Mutations in an antibody Fv designed against Klebsiella PilZ

The target was the Klebsiella pilus assembly protein PilZ: MVQRRRDPRFRLRHEHEFFCHGRHKNGENYLFEIKDISDGGCALMTRSPNLKFLSHNAILKNAILALAEYGEITVDLVIKNVVMVTLDDNEKSDSYYQISCQFKFRHLDNKKRIEKVLLDLIMEAKRKKRV

The starting Fv was: VH: DVQLKQSGSSLVQPSQSLSVTCTVSGFSLSEYATHWVRQSPGKGLEWLGVILWDGEAHYNAAFISRLSITKDNSKSQVFFKMNSLQARDTAIYYCARPSQPDNPFTALAYWGQGTSVTVSS VL: DIQVTQTPSSLSASLGGKVTITCKTSQDINRLLAWYQHKPGKGPRLLIHYAKLKRPGIPSRFSGSGSGRDYSFSISNLEPEDIATYYCLQFQKFLTFGGGTKLEIK

Backbone model:
């Protein structure tokens, strides 16, 4: 299987406030913010990851994408990359970890639901540009 | 559609036991935990306990000595039993399901209709 | 055991006004906190989870915020239908409800 990104990413803004919640094998809850989303994956943000569970190709099973008014979508996440991102502006640095994930769907309905959410987000963004 | 349907209201004499059955549909008890919560006039909402998909139960420490939660996956039923009721146990008892499979401690998104329980004084 | 202290226990406010309710926890719960509305004769209604994320269909006048051990819930533009008791719930370790806040509109 060729693992490449084919779908455009939708970069989320502060007003979206989408989250990814799940539980690691050791019982620890995680809560990540969703930075961007596409049909095939997402980028997540956290300031305090448990890195031992986020190695390349690790799978976060039964993660919940909490997409505000669009509801919740269950998905498995395949971890592709974890990088520290530094936002250095005005001599004050802020940093977080960005986690790049691919979706693994157990049910085709959840893939269709993500596709619908992306369409709605794109259409909403286009309407706002028209003013 | 996710539904949790509870057995009807009860009037219980002091020191007697309460039994409530929660019958679920739209999901499997082998995938989701089921919680019990009560609402009383004096204390509001109180978490009582949970039964996990594998049958392991966890209880609020204040109730552990008199509370038993069991289930039958094939019947889609969860059974709540509380012993030694007193007047302060007068409350509405709810079963509830978390939002996620495989994670019992999430926000309780789906609730039963409630079972009103009155303990006579 | 995570303790939750919700304040105030009751509030009285005018229609169109704004109220704020707080929950403090005994340890960091990483925004794993929900807000519920509870009206007599009805089951609890989940309004907000993850401290600030509104459930589908919840009006924009409801909001939540906070992190660590300190969380806030606000209702602006109060309407008569907002008369209820409000609860926070921590779900980082087991579940613990706050003591509740009874809201009245004068």

The site lay mainly on PilZ strands bearing F19, H21, R23, N29, L31, I64, A66, A68 and E72. Target residues carry no prefix, whereas binder residues are marked H: (heavy) or L: (light) and numbered sequentially along each chain. All structures and outcomes were computed, and none was tested experimentally. Each candidate was made from, and compared with, the best design so far, called the baseline.

1. The first candidate changed N to D at position H:103 in CDR-H3, where the asparagine lay against R23 and hydrogen-bonded to N29. It scored far below the baseline and could not be placed reliably on the target. Despite the nearby arginine, the position appeared to prefer a neutral amide, which can donate hydrogen bonds as well as accept them.

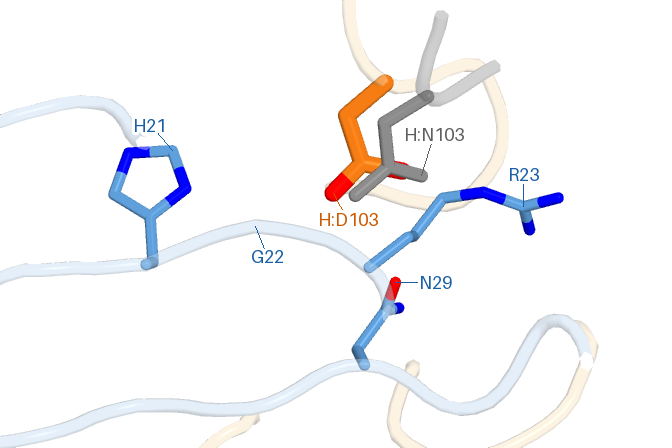
N to D at H:103 near H21, R23 and N29, with the old side chain gray, the new one orange and target residues blue. In every panel, a dashed line is a polar contact in that particular model; the description keeps to bonds found in a majority of the models.

2. L to A at position H:52, which had no stable target contact, was paired with Q to N at L:92, which made a backbone hydrogen bond to N29. The calculation strongly favored the pair, and it became the baseline. L:N92 kept that bond, H:A52 still had no stable contact, and framework residue L:H49 now met E72. These small differences did not explain so large a gain.

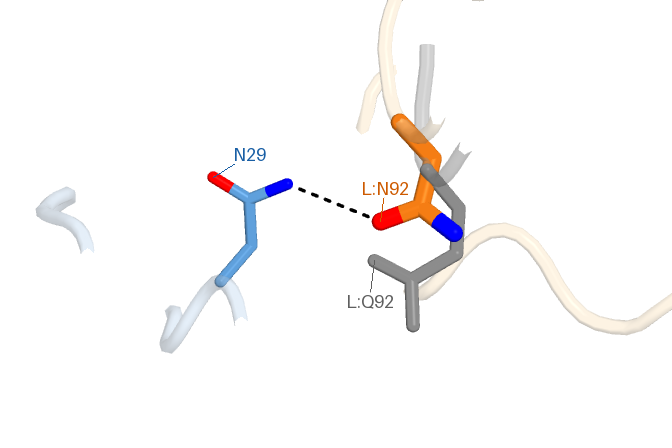
Q to N at L:92, beside N29.

3. Y to Q at position L:50 replaced a CDR-L2 tyrosine that contacted F19, H21, L31 and A66 and hydrogen-bonded to H21. The mutation was predicted to diminish binding sharply. No dependable complex emerged, suggesting that a flexible polar side chain could not replace the ring on this largely nonpolar patch.

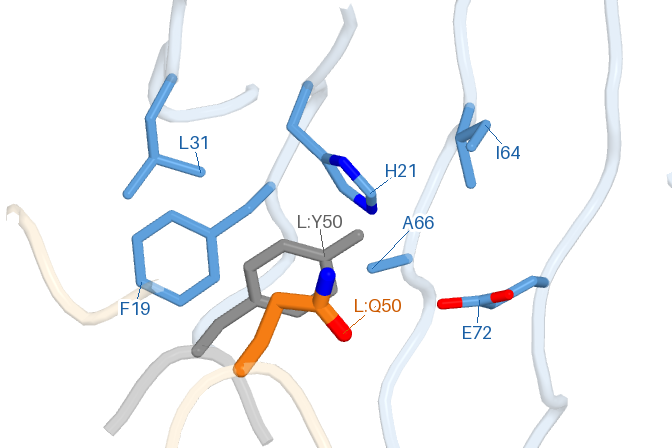
Y to Q at L:50, with F19, H21, L31 and A66.

4. Y to L at position L:50 was combined with L to Y at L:53, whose leucine rested on F19, A66 and A68, beside the tyrosine's patch. This candidate was heavily disfavored, and its placement was uncertain. The aromatic and aliphatic side chains were apparently not interchangeable, although either mutation could have caused the loss.

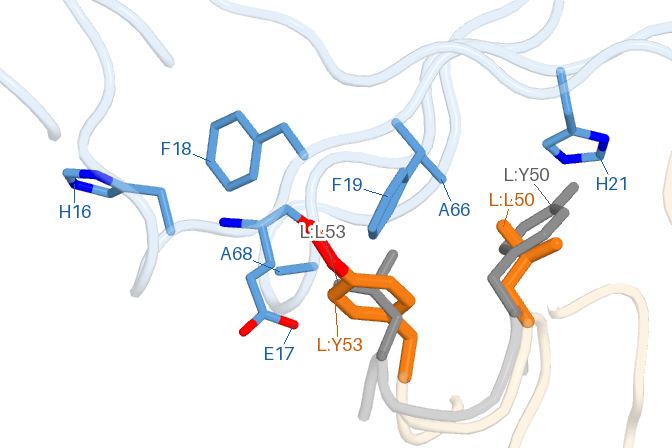
Y to L at L:50 and L to Y at L:53, with F19, H21, A66 and A68.

5. N to T at position L:30, which grazed L31, accompanied Y to K at L:50, over F19 and H21. The pair scored far below the baseline, with no well-defined binding mode. Losing the ring and putting a charge on the patch was a plausible cause.

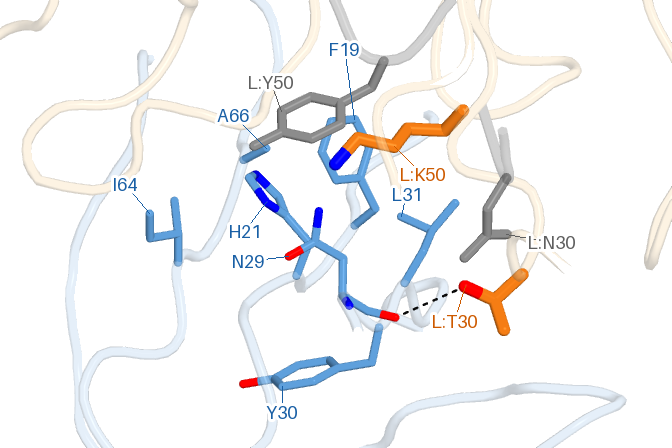
N to T at L:30 and Y to K at L:50, with F19, H21, N29 and L31.

6. D to S at position H:102, which touched and hydrogen-bonded to N62, came with Y to E at L:50, again over F19 and H21. The mutations were predicted to diminish binding greatly, and the Fv found no reliable orientation. With both charges now disfavored at L:50, the missing tyrosine seemed the common factor.

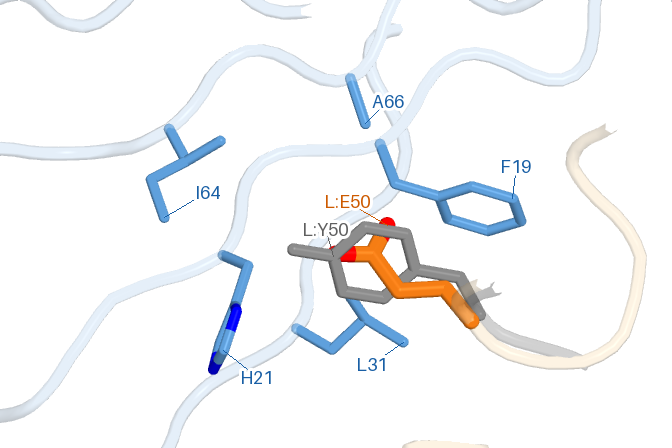
Y to E at L:50, overlaid on the earlier design's pose, with F19, H21, L31 and A66.

7. D to G at position H:102 removed the side chain bonded to N62. The candidate scored above the baseline and replaced it. Glycine only brushed N62, and L:L53 lost contact with A66 and A68, so the contacts did not account for the gain. Greater backbone freedom or removal of the charge may have suited the loop.

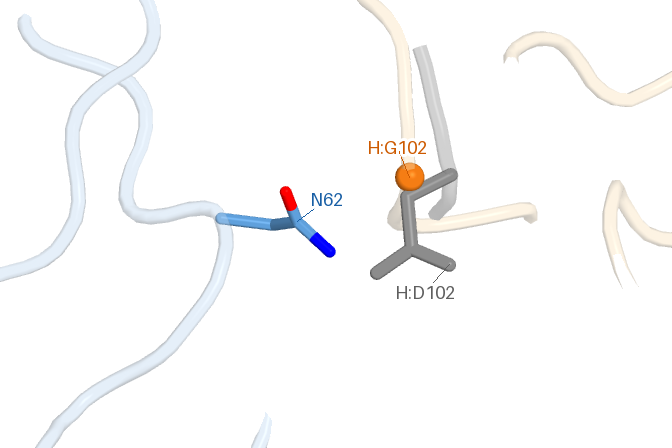
D to G at H:102, beside N62.

8. T to L at position H:106 and F to Y at L:91 altered two residues that leaned on H21. The calculation strongly disfavored them. The leucine lay against I64 instead, and the tyrosine scarcely reached H21. L:L32 also lost L31, and L:H49 lost a hydrogen bond to E72. Looser packing around H21 may have been responsible, but neither mutation was isolated.

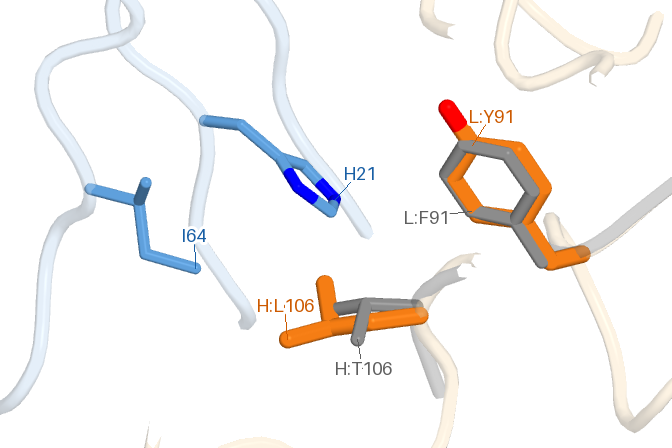
T to L at H:106 and F to Y at L:91, with H21 and I64.

9. F to S at position H:105 removed a ring lying on R23, while Y to I at L:50 removed one that bonded to H21 and contacted H21, L31 and A66. The result scored far below the baseline. Serine only skimmed R23 and N29, and isoleucine covered F19, H21 and L31 without the hydrogen bond. L:N30 gained L31, but H:T106 and L:F91 lost H21, and L:K52 lost F19. Nonpolar bulk alone seemed insufficient at L:50, though the serine may have shared the blame.

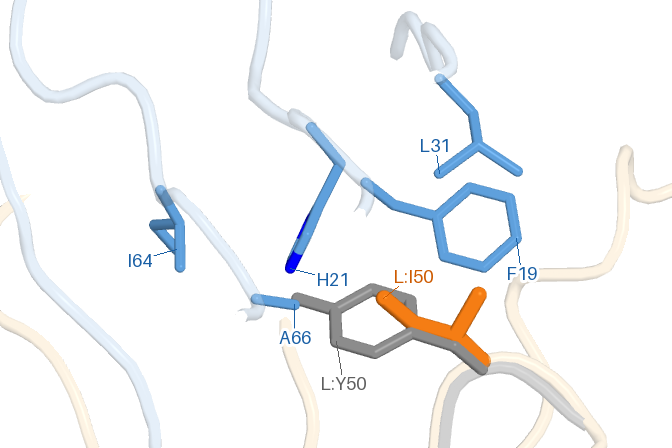
Y to I at L:50, with F19, H21, L31 and A66.

10. N to H at position H:103, which sat against R23, was joined by Y to N at L:50, the hydrogen-bond partner of H21. Binding was predicted to diminish steeply, and no trustworthy complex was obtained. Each position had already proved sensitive alone, so both mutations may have contributed.

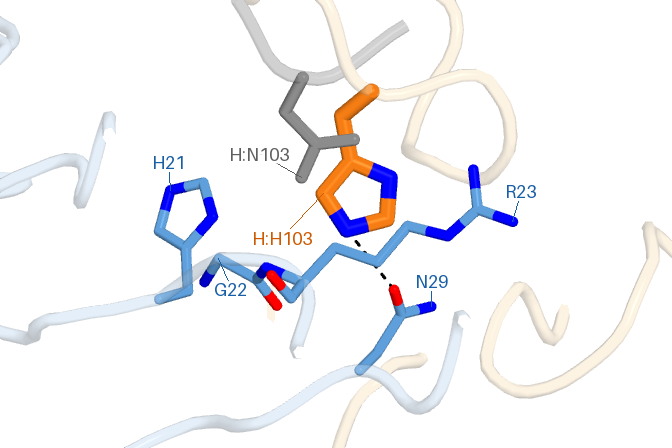
N to H at H:103, with H21, R23 and N29.

11. This candidate combined Q to E at position H:100, T to L at H:106 and R to I at L:31. The glutamine had contacted I64 and E72 and hydrogen-bonded to T74 and the E72 and T74 backbone. The threonine had rested on H21, and the arginine had grazed F19 and L31. Together the mutations were predicted to boost binding, and all were carried forward. L:I31 settled onto F19 and L31, and H:L106 onto I64. H:E100 kept I64 and a bond to T74, but lay near the like-charged E72. Elsewhere, L:N30 gained L31, L:N92 added a bond to N29, L:Y50 exchanged L31 and A66 for F19, and H:S99 lost its bond to E72. Better nonpolar coverage probably outweighed the polar costs, although no single mutation could be credited.

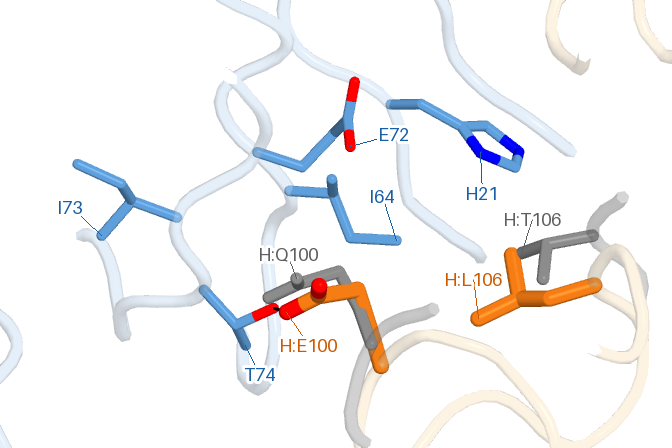
Q to E at H:100 and T to L at H:106, with H21, I64, E72 and T74.

12. G to Y at position H:102 put a ring where glycine had hardly met N62. It scored below the baseline, even though the tyrosine packed against N62. As with the original aspartate, contact there seemed to be worth less than a small, flexible residue.

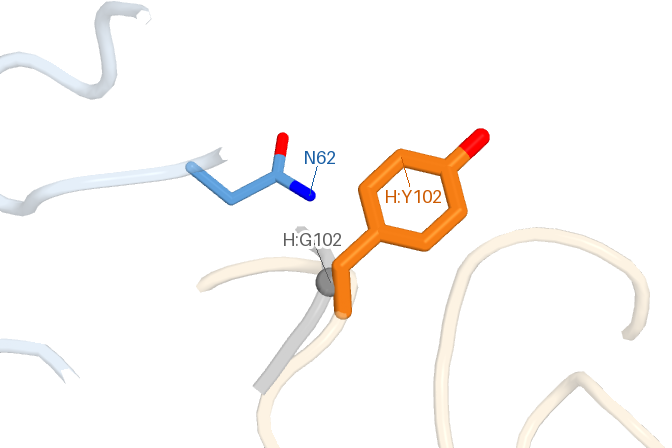
G to Y at H:102, beside N62.

13. P to H at position H:101, which contacted T74, was paired with L to S at L:32, which spanned H21, N29 and L31. The pair was strongly disfavored and gave no reliable placement. Losing the proline may have loosened CDR-H3, and serine was probably too small and polar to replace leucine.

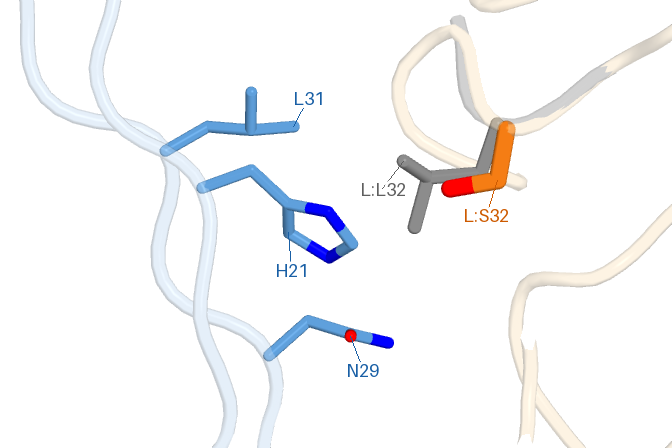
L to S at L:32, overlaid on the earlier design's pose, with H21, N29 and L31.

14. N to T at position H:103, which touched and hydrogen-bonded to R23, came with L to R at L:32, amid H21, N29 and L31. This candidate scored far below the baseline, and its binding mode was unresolved. A long, charged residue may have fitted the leucine's place poorly, or threonine may have lost the hold on R23.

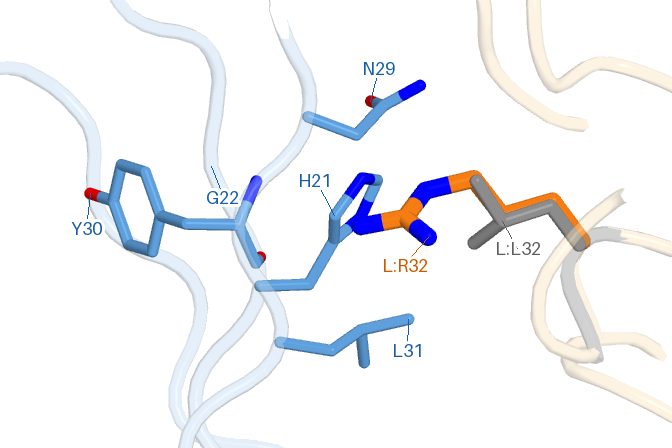
L to R at L:32, overlaid on the earlier design's pose, with H21, N29 and L31.

15. N to T at position L:30 changed a residue now resting on L31. It scored about level with the baseline, which was retained. Threonine made the same contact, suggesting that the loss in candidate 5 had come from L:50.

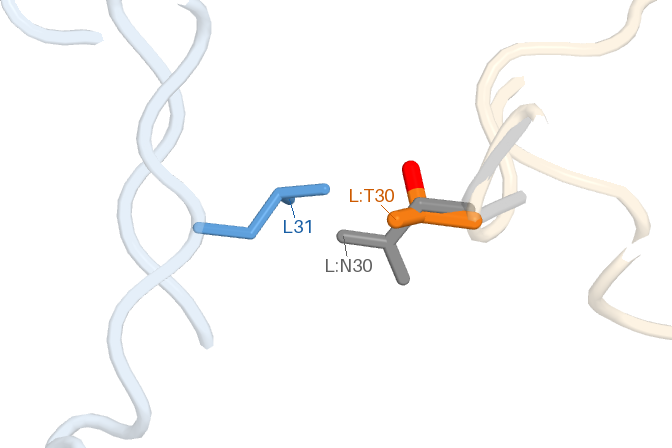
N to T at L:30, beside L31.

The best design overall was candidate 11: VH: DVQLKQSGSSLVQPSQSLSVTCTVSGFSLSEYATHWVRQSPGKGLEWLGVIAWDGEAHYNAAFISRLSITKDNSKSQVFFKMNSLQARDTAIYYCARPSEPGNPFLALAYWGQGTSVTVSS VL: DIQVTQTPSSLSASLGGKVTITCKTSQDINILLAWYQHKPGKGPRLLIHYAKLKRPGIPSRFSGSGSGRDYSFSISNLEPEDIATYYCLQFNKFLTFGGGTKLEIK

It scored far above the starting Fv and had a confidently predicted interface. Its new residues were H:A52, H:E100, H:G102, H:L106, L:I31 and L:N92.

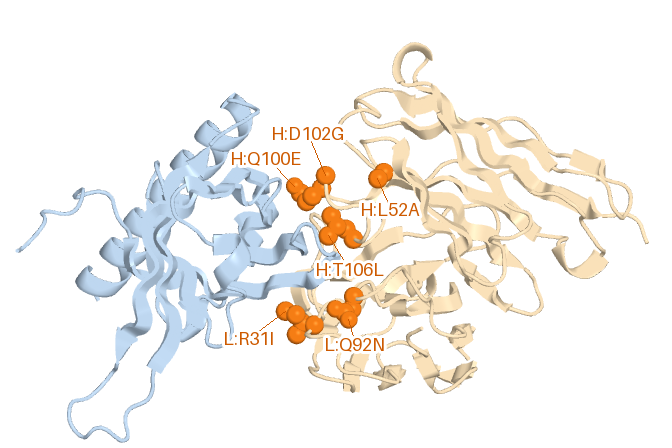
The final complex, with PilZ pale blue, the Fv pale orange and side chains that differ from the start as orange spheres.

The predictions favored a binder that covered F19, H21 and L31 with tyrosine at L:50, supplying both a ring and a hydrogen bond, supported by aliphatic residues at L:31, L:32 and L:53. In CDR-H3 they favored asparagine at H:103 against R23 and glycine at H:102. The best model also placed H:F105 on R23, H:P101 on T74, and H:E100 and H:L106 on I64, although these positions, like the aliphatic light-chain ones, were varied only in combination. Polar links from L:K52 to E17, from L:H49 and L:R55 to E72, and from L:N92 to R23 and N29 supplemented this packing. The calculations argued against replacing L:Y50, against an acid at H:103 and against bulk at H:102, and, less certainly, against polar residues at L:32.